Editing a nanobody against the immunity protein Imm1 from Sphingomonas

Target sequence: MTGRSLEDCLQAIGQAIADVIDGDPDGAFLYAEVEPDMVYEALFLDRNGSVEYIDTSDVLSKALFDAWSASEPGKVWSTLSYAIVGSAFDASFQYPDEISDDEGPEDRRRRVLKARYGDKPIKYPPPPSDAMEV

Starting nanobody, numbered sequentially along the chain: QVQLVESGGGLVQAEGSLRLSCLVSGDVGRIRALGWYRQAPGKQREFVARINQFGYISYADSVRGRFTISKDNSKKTLYLQMGSLQPEDTAVYYCRLRSIWDYWGQGTQVTVSS

Predicted complex (target, then binder):
Amino acid sequence: MTGRSLEDCLQAIGQAIADVIDGDPDGAFLYAEVEPDMVYEALFLDRNGSVEYIDTSDVLSKALFDAWSASEPGKVWSTLSYAIVGSAFDASFQYPDEISDDEGPEDRRRRVLKARYGDKPIKYPPPPSDAMEV
Amino acid sequence: QVQLVESGGGLVQAEGSLRLSCLVSGDVGRIRALGWYRQAPGKQREFVARINQFGYISYADSVRGRFTISKDNSKKTLYLQMGSLQPEDTAVYYCRLRSIWDYWGQGTQVTVSS
């Protein structure tokens, strides 16, 4: 058990986001999901009308895992939406009973991003040149 | 781009053992987790075992003590050593790689006869 409050963990997430962003982190948006003993996250920043995926770090991933671990049993979250707003943050959670079994995780992320960014294009890293479809 | 290919499935008698392999190819980027899932006919896919990016290993209660997940980074291969197999372990076993994208293999059939 970390012994840290959820609020302290949320502050650490904000610092980890700021550390991976080159320049001003204001307006950064992180979307994270958890499964038992696993967290994954994607970080985005609106740059001049185009939303860009920003590579994260092990420090950021660990901060998210710590925040999940700091939650009380029975109150663990399934998703986190975290926005840097000036020098502060805005965090919101969804819990297991709020997650549709019929929605895959990529579709869920796409829906969350659509709600935040509307029709703005989102740029992900280009695919490898020798891609094989599965 | 990314391809996951499972192998090592087959028919085995109860109390037997099998070792599944999952060969990972392509540019996967930063891996959040590698794991195994299974799906029996008419049932939902269920979690079996996972290694996360920090090296933490998790097992479903139904397989704890009988199955062992491991990986060999030099061979880009994830393994599942399955021991003390029971008919209830019969399923298609899928390899899963989680990055910013969610990748699944095609699956390998494991059939445990009584």
């Amino acid at each position: 058990m970390t012994g840290r409050s959820l609020e302290d963990c949320l502050q650490a997430i904000g610092q980890a986001i700021a550390d991976v962003i080159d320049g001003d982190p204001d307006g950064a948006f992180l979307y994270a999901e958890v499964e038992p003993d696993m967290v994954y996250e994607a970080l985005f920043l609106d740059r001049n009308g185009s939303v860009e995926y920003i590579d994260t770090s092990d420090v950021l991933s660990k901060a998210l895992f710590d925040a999940w671990s700091a939650s009380e049993p029975g109150k663990v979250w399934s998703t986190l939406s975290y926005a840097i707003v000036g020098s502060a943050f805005d965090a919101s959670f969804q819990y297991p009973d709020e997650i549709s079994d019929d929605e895959g995780p990529e579709d869920r992320r796409r829906r969350v991003l659509k709600a935040r960014y509307g029709d703005k294009p989102i740029k992900y890293p280009p695919p490898p040149s020798d891609a094989m479809e599965v | 781009q990314v391809q996951l290919v499972e192998s090592g499935g087959g028919l085995v008698q109860a109390e037997g053992s099998l070792r599944l392999s999952c060969l990972v190819s392509g540019d996967v980027g930063r891996i959040r987790a590698l794991g195994w899932y299974r799906q029996a006919p008419g049932k939902q896919r269920e979690f079996v075992a996972r290694i996360n990016q920090f090296g933490y290993i998790s097992y479903a209660d139904s397989v704890r003590g009988r199955f062992t997940i491991s990986k060999d980074n030099s061979k880009k291969t994830l393994y599942l050593q399955m021991g003390s197999l029971q008919p209830e372990d019969t399923a298609v076993y899928y390899c899963r790689l989680r990055s910013i994208w969610d990748y699944w293999g095609q699956g390998t059939q494991v059939t445990v006869s009584s």

All structures and outcomes here came from computed predictions, with no affinity measured.

Design 1. R32F was predicted to strengthen binding. In CDR1, Arg32 had packed on target Tyr40, hydrogen-bonded to Thr56 and the Glu41 backbone, and formed a salt bridge with Glu41. Phe32 gave up the polar contacts and lay against Tyr40 and Glu41, suggesting that a flat, nonpolar ring suited this strand better than a flexible charge. This became the parent sequence.

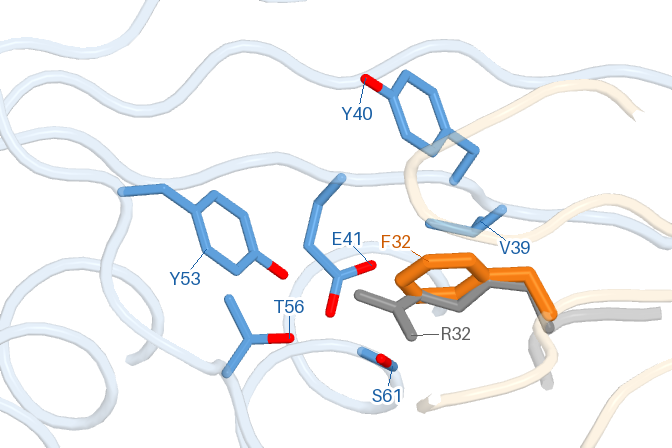
R32F near target Tyr40, Glu41 and Thr56, with the old side chain gray, the new one orange and target residues blue. Only one of the repeated predictions is pictured each time, with dashes for its possible hydrogen bonds; the discussion ignores those that don't recur across predictions.

Design 2. F32E+I100Q scored far below the parent sequence. No reliable pose emerged. Phe32 had rested on target Tyr40 and Glu41, and CDR3's Ile100 on Tyr53 and Tyr124. An acid beside Glu41 and a polar amide among aromatic rings were both plausible liabilities.

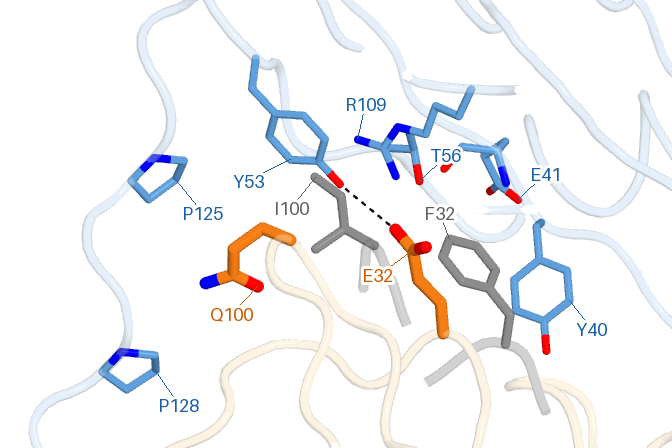
F32E+I100Q near target Tyr40, Glu41, Tyr53 and Arg109.

Design 3. F32R+I100V brought a large predicted loss. Arg32 recovered its salt bridge with target Glu41, while Val100 still touched Tyr53 and Tyr124 and kept the backbone hydrogen bond to Arg109. Losing the ring probably hurt, given design 1. Valine's shorter side chain may have added to the cost, though its contacts did not show why.

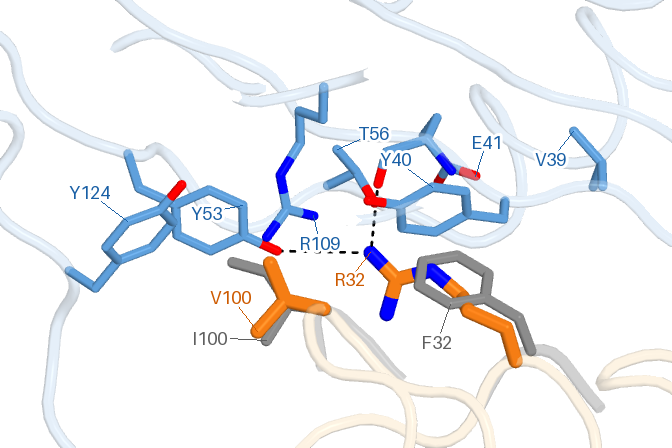
F32R+I100V near target Tyr40, Glu41, Tyr53 and Tyr124.

Design 4. With R30K+F32V+R50K, predicted binding was greatly reduced. The complex could not be modelled with confidence. Arg30 in CDR1 had engaged target Thr56, Ser57, Asp58 and Ser61, and Arg50 in CDR2 had paired with Glu35. Lysine keeps the charge but lacks arginine's broad hydrogen-bonding group, and valine covers less surface than phenylalanine; any of these changes could have mattered.

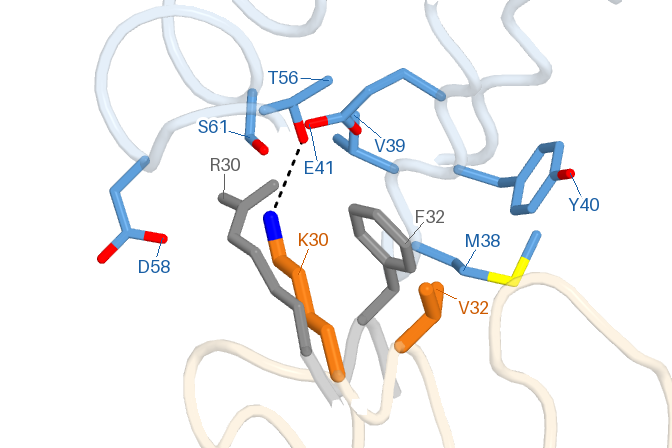
R30K+F32V near target Tyr40, Glu41, Thr56, Asp58 and Ser61.

Design 5. A33P+S58E+R98G was predicted to weaken binding. The nanobody adopted a different pose. Ala33 had packed on target Met38, which Pro33 only grazed. Glu58 lost serine's hydrogen bond to target Asp37, perhaps through charge repulsion, and Gly98 had no side chain to replace arginine's packing on Met38 and Tyr40.

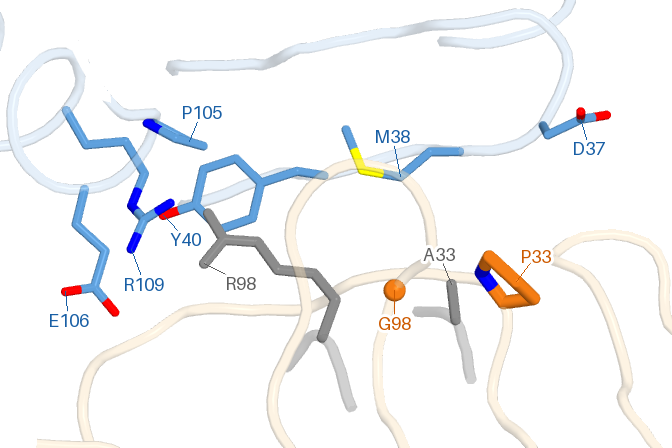
R98G and A33P near target Asp37, Met38, Tyr40 and Arg109.

Design 6. R30T+F54K scored well below the parent sequence, a large drop. No dependable pose was found. Threonine could not reproduce Arg30's salt bridge with target Asp58. In CDR2, Phe54 had packed on target Ser61 and Lys62, so a lysine there may have met a like charge.

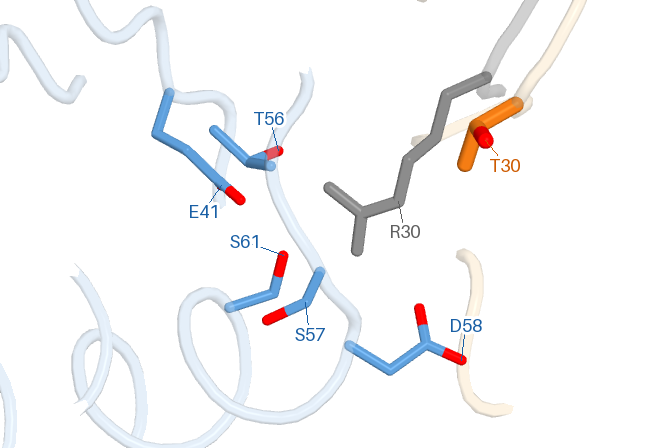
R30T laid onto the earlier pose, near target Thr56, Ser57, Asp58 and Ser61.

Design 7. G29Y+N52S+Q53S gave a predicted gain. Gly29 had made no lasting contact, whereas Tyr29 packed on target Tyr53, Asp55 and Pro127 and hydrogen-bonded to the Pro125 backbone. Ser52 kept asparagine's bond to the Asp37 backbone, and Ser53, like Gln53, made little contact. The pose shifted, bringing binder Val24 onto Met132 and Asp27 onto Pro127, while binder Arg96 lost its salt bridge with Glu35. Aromatic packing against proline was an appealing explanation, but no edit was tested alone. All three were carried forward.

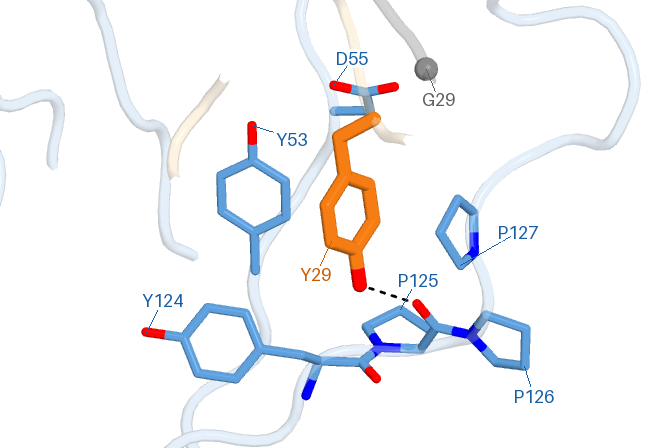
G29Y near target Tyr53, Asp55, Pro125 and Pro127.

Design 8. After L34N+R50H+S52G, predicted binding was essentially unchanged. Asn34 lost leucine's packing on target Val134, His50 replaced a salt bridge to Asp37 with a hydrogen bond, and Gly52 lost serine's bond to that residue's backbone. New bonds from binder Ser53 to the Asp37 and Val39 backbones may have compensated. The parent sequence was retained.

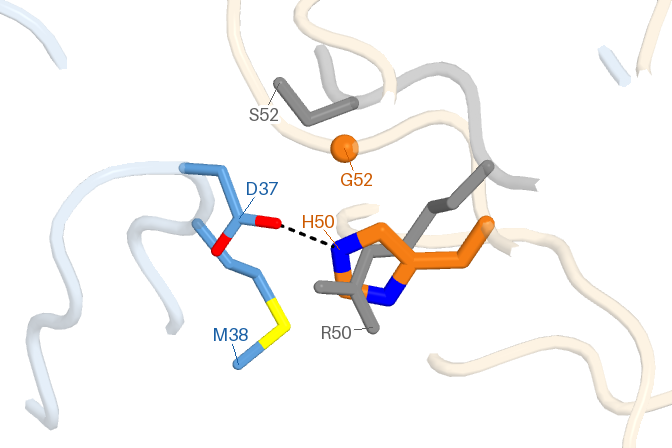
R50H+S52G near target Asp37 and Met38.

Design 9. Y56R+R98L improved predicted binding. In CDR2, Arg56 preserved tyrosine's packing on target Asp37 and Phe65 and added a hydrogen bond to the Pro36 backbone. In CDR3, Arg98 had packed only on Met38 in this pose, while Leu98 also reached Tyr40. A positive charge by an acidic loop and a hydrophobic side chain on a nonpolar patch both made chemical sense, though their contributions could not be separated. Both edits joined the parent sequence.

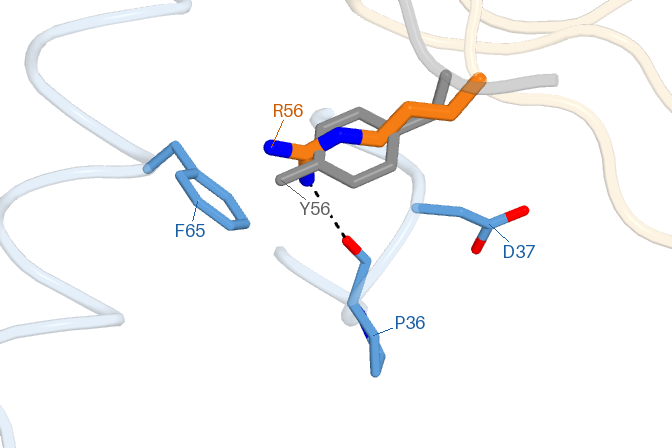
Y56R near target Pro36, Asp37 and Phe65.

Design 10. Y29E+G55L resulted in a predicted loss. Glu29 retained only target Pro127 from tyrosine's contacts, losing Tyr53, Asp55 and the Pro125 backbone. Leu55, like the glycine before it, merely brushed Val134. Swapping a ring for an acid near target Asp55 seemed the likelier cause.

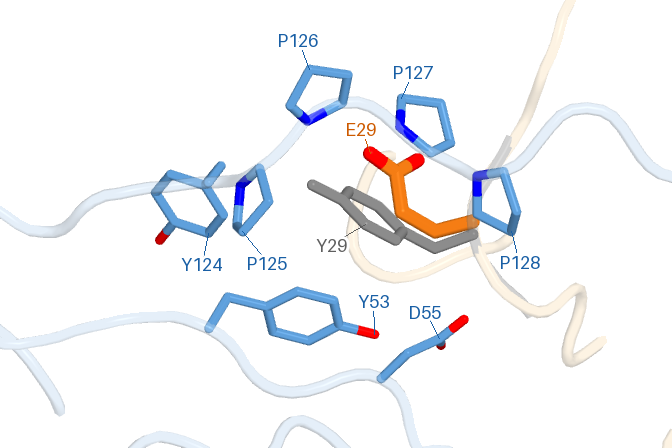
Y29E near target Tyr53, Asp55, Pro125 and Pro127.

Design 11. L34Q+S52R+I100V was predicted to weaken binding greatly. Gln34 lost leucine's packing on target Met132 and Val134. Val100 kept its backbone bonds and touched Tyr53, but no longer reached Ala42 or Tyr124. Arg52 gained a salt bridge with Asp37, which did not rescue the design. Both designs containing Val100 fared poorly, hinting that isoleucine's extra carbon mattered.

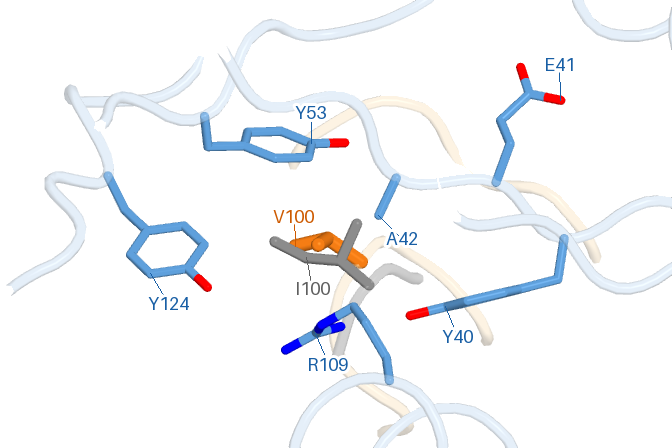
I100V near target Tyr40, Ala42, Tyr53 and Tyr124.

Design 12. I31L+F54Y+G55A scored far below the parent sequence. The pose shifted, and Leu31 lost isoleucine's packing on target Met132 and Val134. Phe54 had nestled among Val39, Ser61, Lys62 and Phe65, but neither Tyr54 nor Ala55 held a stable contact. Altered branching, an added hydroxyl or lost glycine flexibility could each have disturbed the fit.

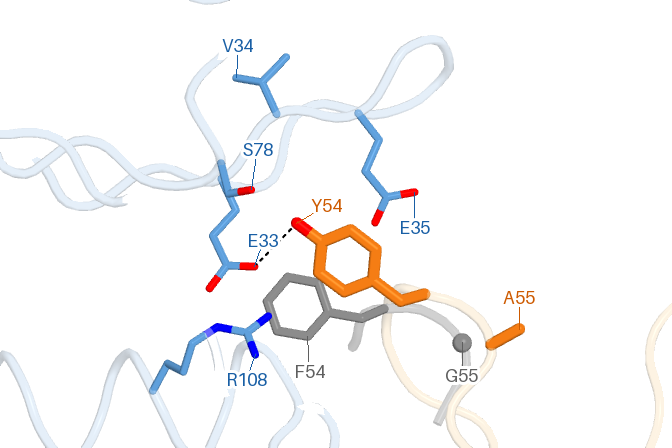
F54Y+G55A with the old binder laid onto the new pose, near target Glu33, Val34, Glu35, Ser78 and Arg108.

Design 13. F54P reduced predicted binding. Pro54 gave up all of phenylalanine's packing on target Val39, Ser61, Lys62 and Phe65 and only skimmed Val134. Binder Arg30 also lost contact with Asp55 and Thr56. This lone edit showed that position 54 mattered, probably because its ring filled the site, although proline may also have distorted the loop.

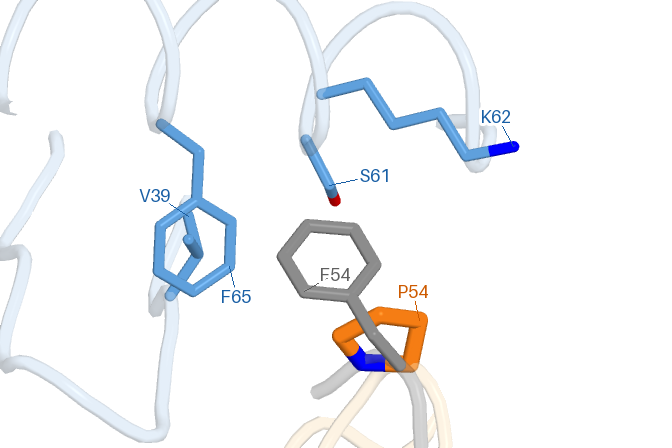
F54P near target Val39, Ser61, Lys62 and Phe65.

Design 14. For R30K+I31M+S99Y, the predicted loss was large. Lys30 kept the salt bridge to target Glu41 and the hydrogen bond to Thr56, but lost arginine's contacts with Asp55, Ser57, Asp58 and Ser61. Met31 held Met132 but not Val134, and Tyr99, like serine, hardly touched Tyr40. Positive charge alone seemed insufficient at position 30, although the accompanying edits left this uncertain.

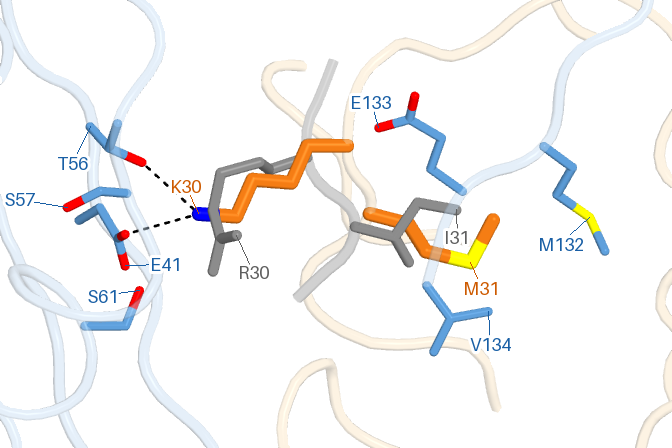
R30K+I31M near target Glu41, Thr56, Ser61, Met132 and Val134.

Design 15. R56S+D102Y scored below the parent sequence. Ser56 still touched target Asp37 but lost Phe65 and the bond to the Pro36 backbone. In CDR3, Tyr102 kept aspartate's backbone bond to Glu106 and added packing on Pro105 and Glu106. The shortened side chain at position 56 may have cost more than that packing returned.

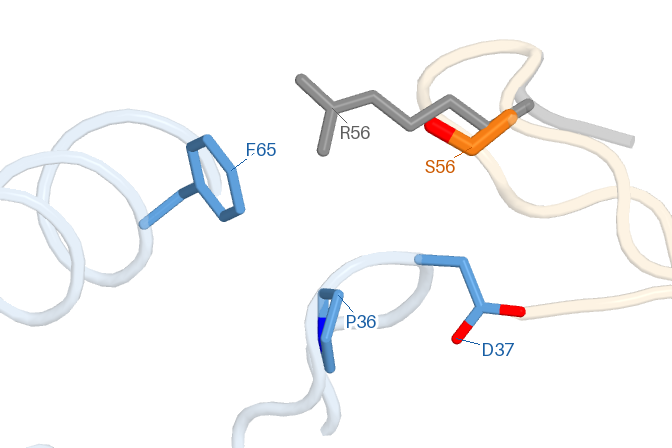
R56S near target Pro36, Asp37 and Phe65.

Design 9 was the best overall, carrying G29Y+R32F+N52S+Q53S+Y56R+R98L. It scored far above the starting nanobody, and its interface was modelled with confidence.

Final sequence: QVQLVESGGGLVQAEGSLRLSCLVSGDVYRIFALGWYRQAPGKQREFVARISSFGRISYADSVRGRFTISKDNSKKTLYLQMGSLQPEDTAVYYCRLLSIWDYWGQGTQVTVSS

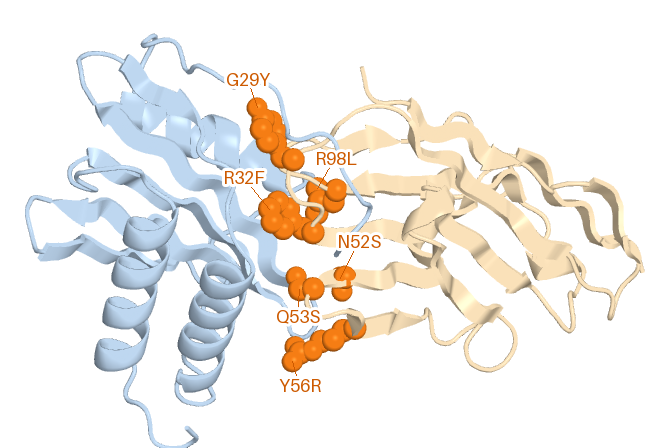
The final complex, with the target pale blue, the binder pale orange and side chains that differ from the start as orange spheres.

Against Imm1, the predictions favored aromatic side chains at three binder positions: Phe32 on target Tyr40 and Glu41, Phe54 among Val39, Ser61, Lys62 and Phe65, and Tyr29 by Tyr53 and Pro127. The evidence was most direct for the two phenylalanines, whose positions were edited alone. Aliphatic side chains supplied further packing, with binder Ile100 against Ala42, Tyr53 and Tyr124, Leu98 on Met38 and Tyr40, and Ile31 on Met132 and Val134.

The acidic loops appeared to favor arginine, with binder Arg30 spanning target Glu41, Asp55 to Asp58 and Ser61, and Arg56 reaching Pro36, Asp37 and Phe65. Small serines at binder positions 52, 53 and 58 hydrogen-bonded to Asp37.

The predictions argued against replacing Phe32 or Phe54 and, with less certainty because those edits came in groups, against acids at binder positions 29, 32 and 58 or shorter side chains at 30, 56 and 100. They gave no support to trading close packing for an extra salt bridge.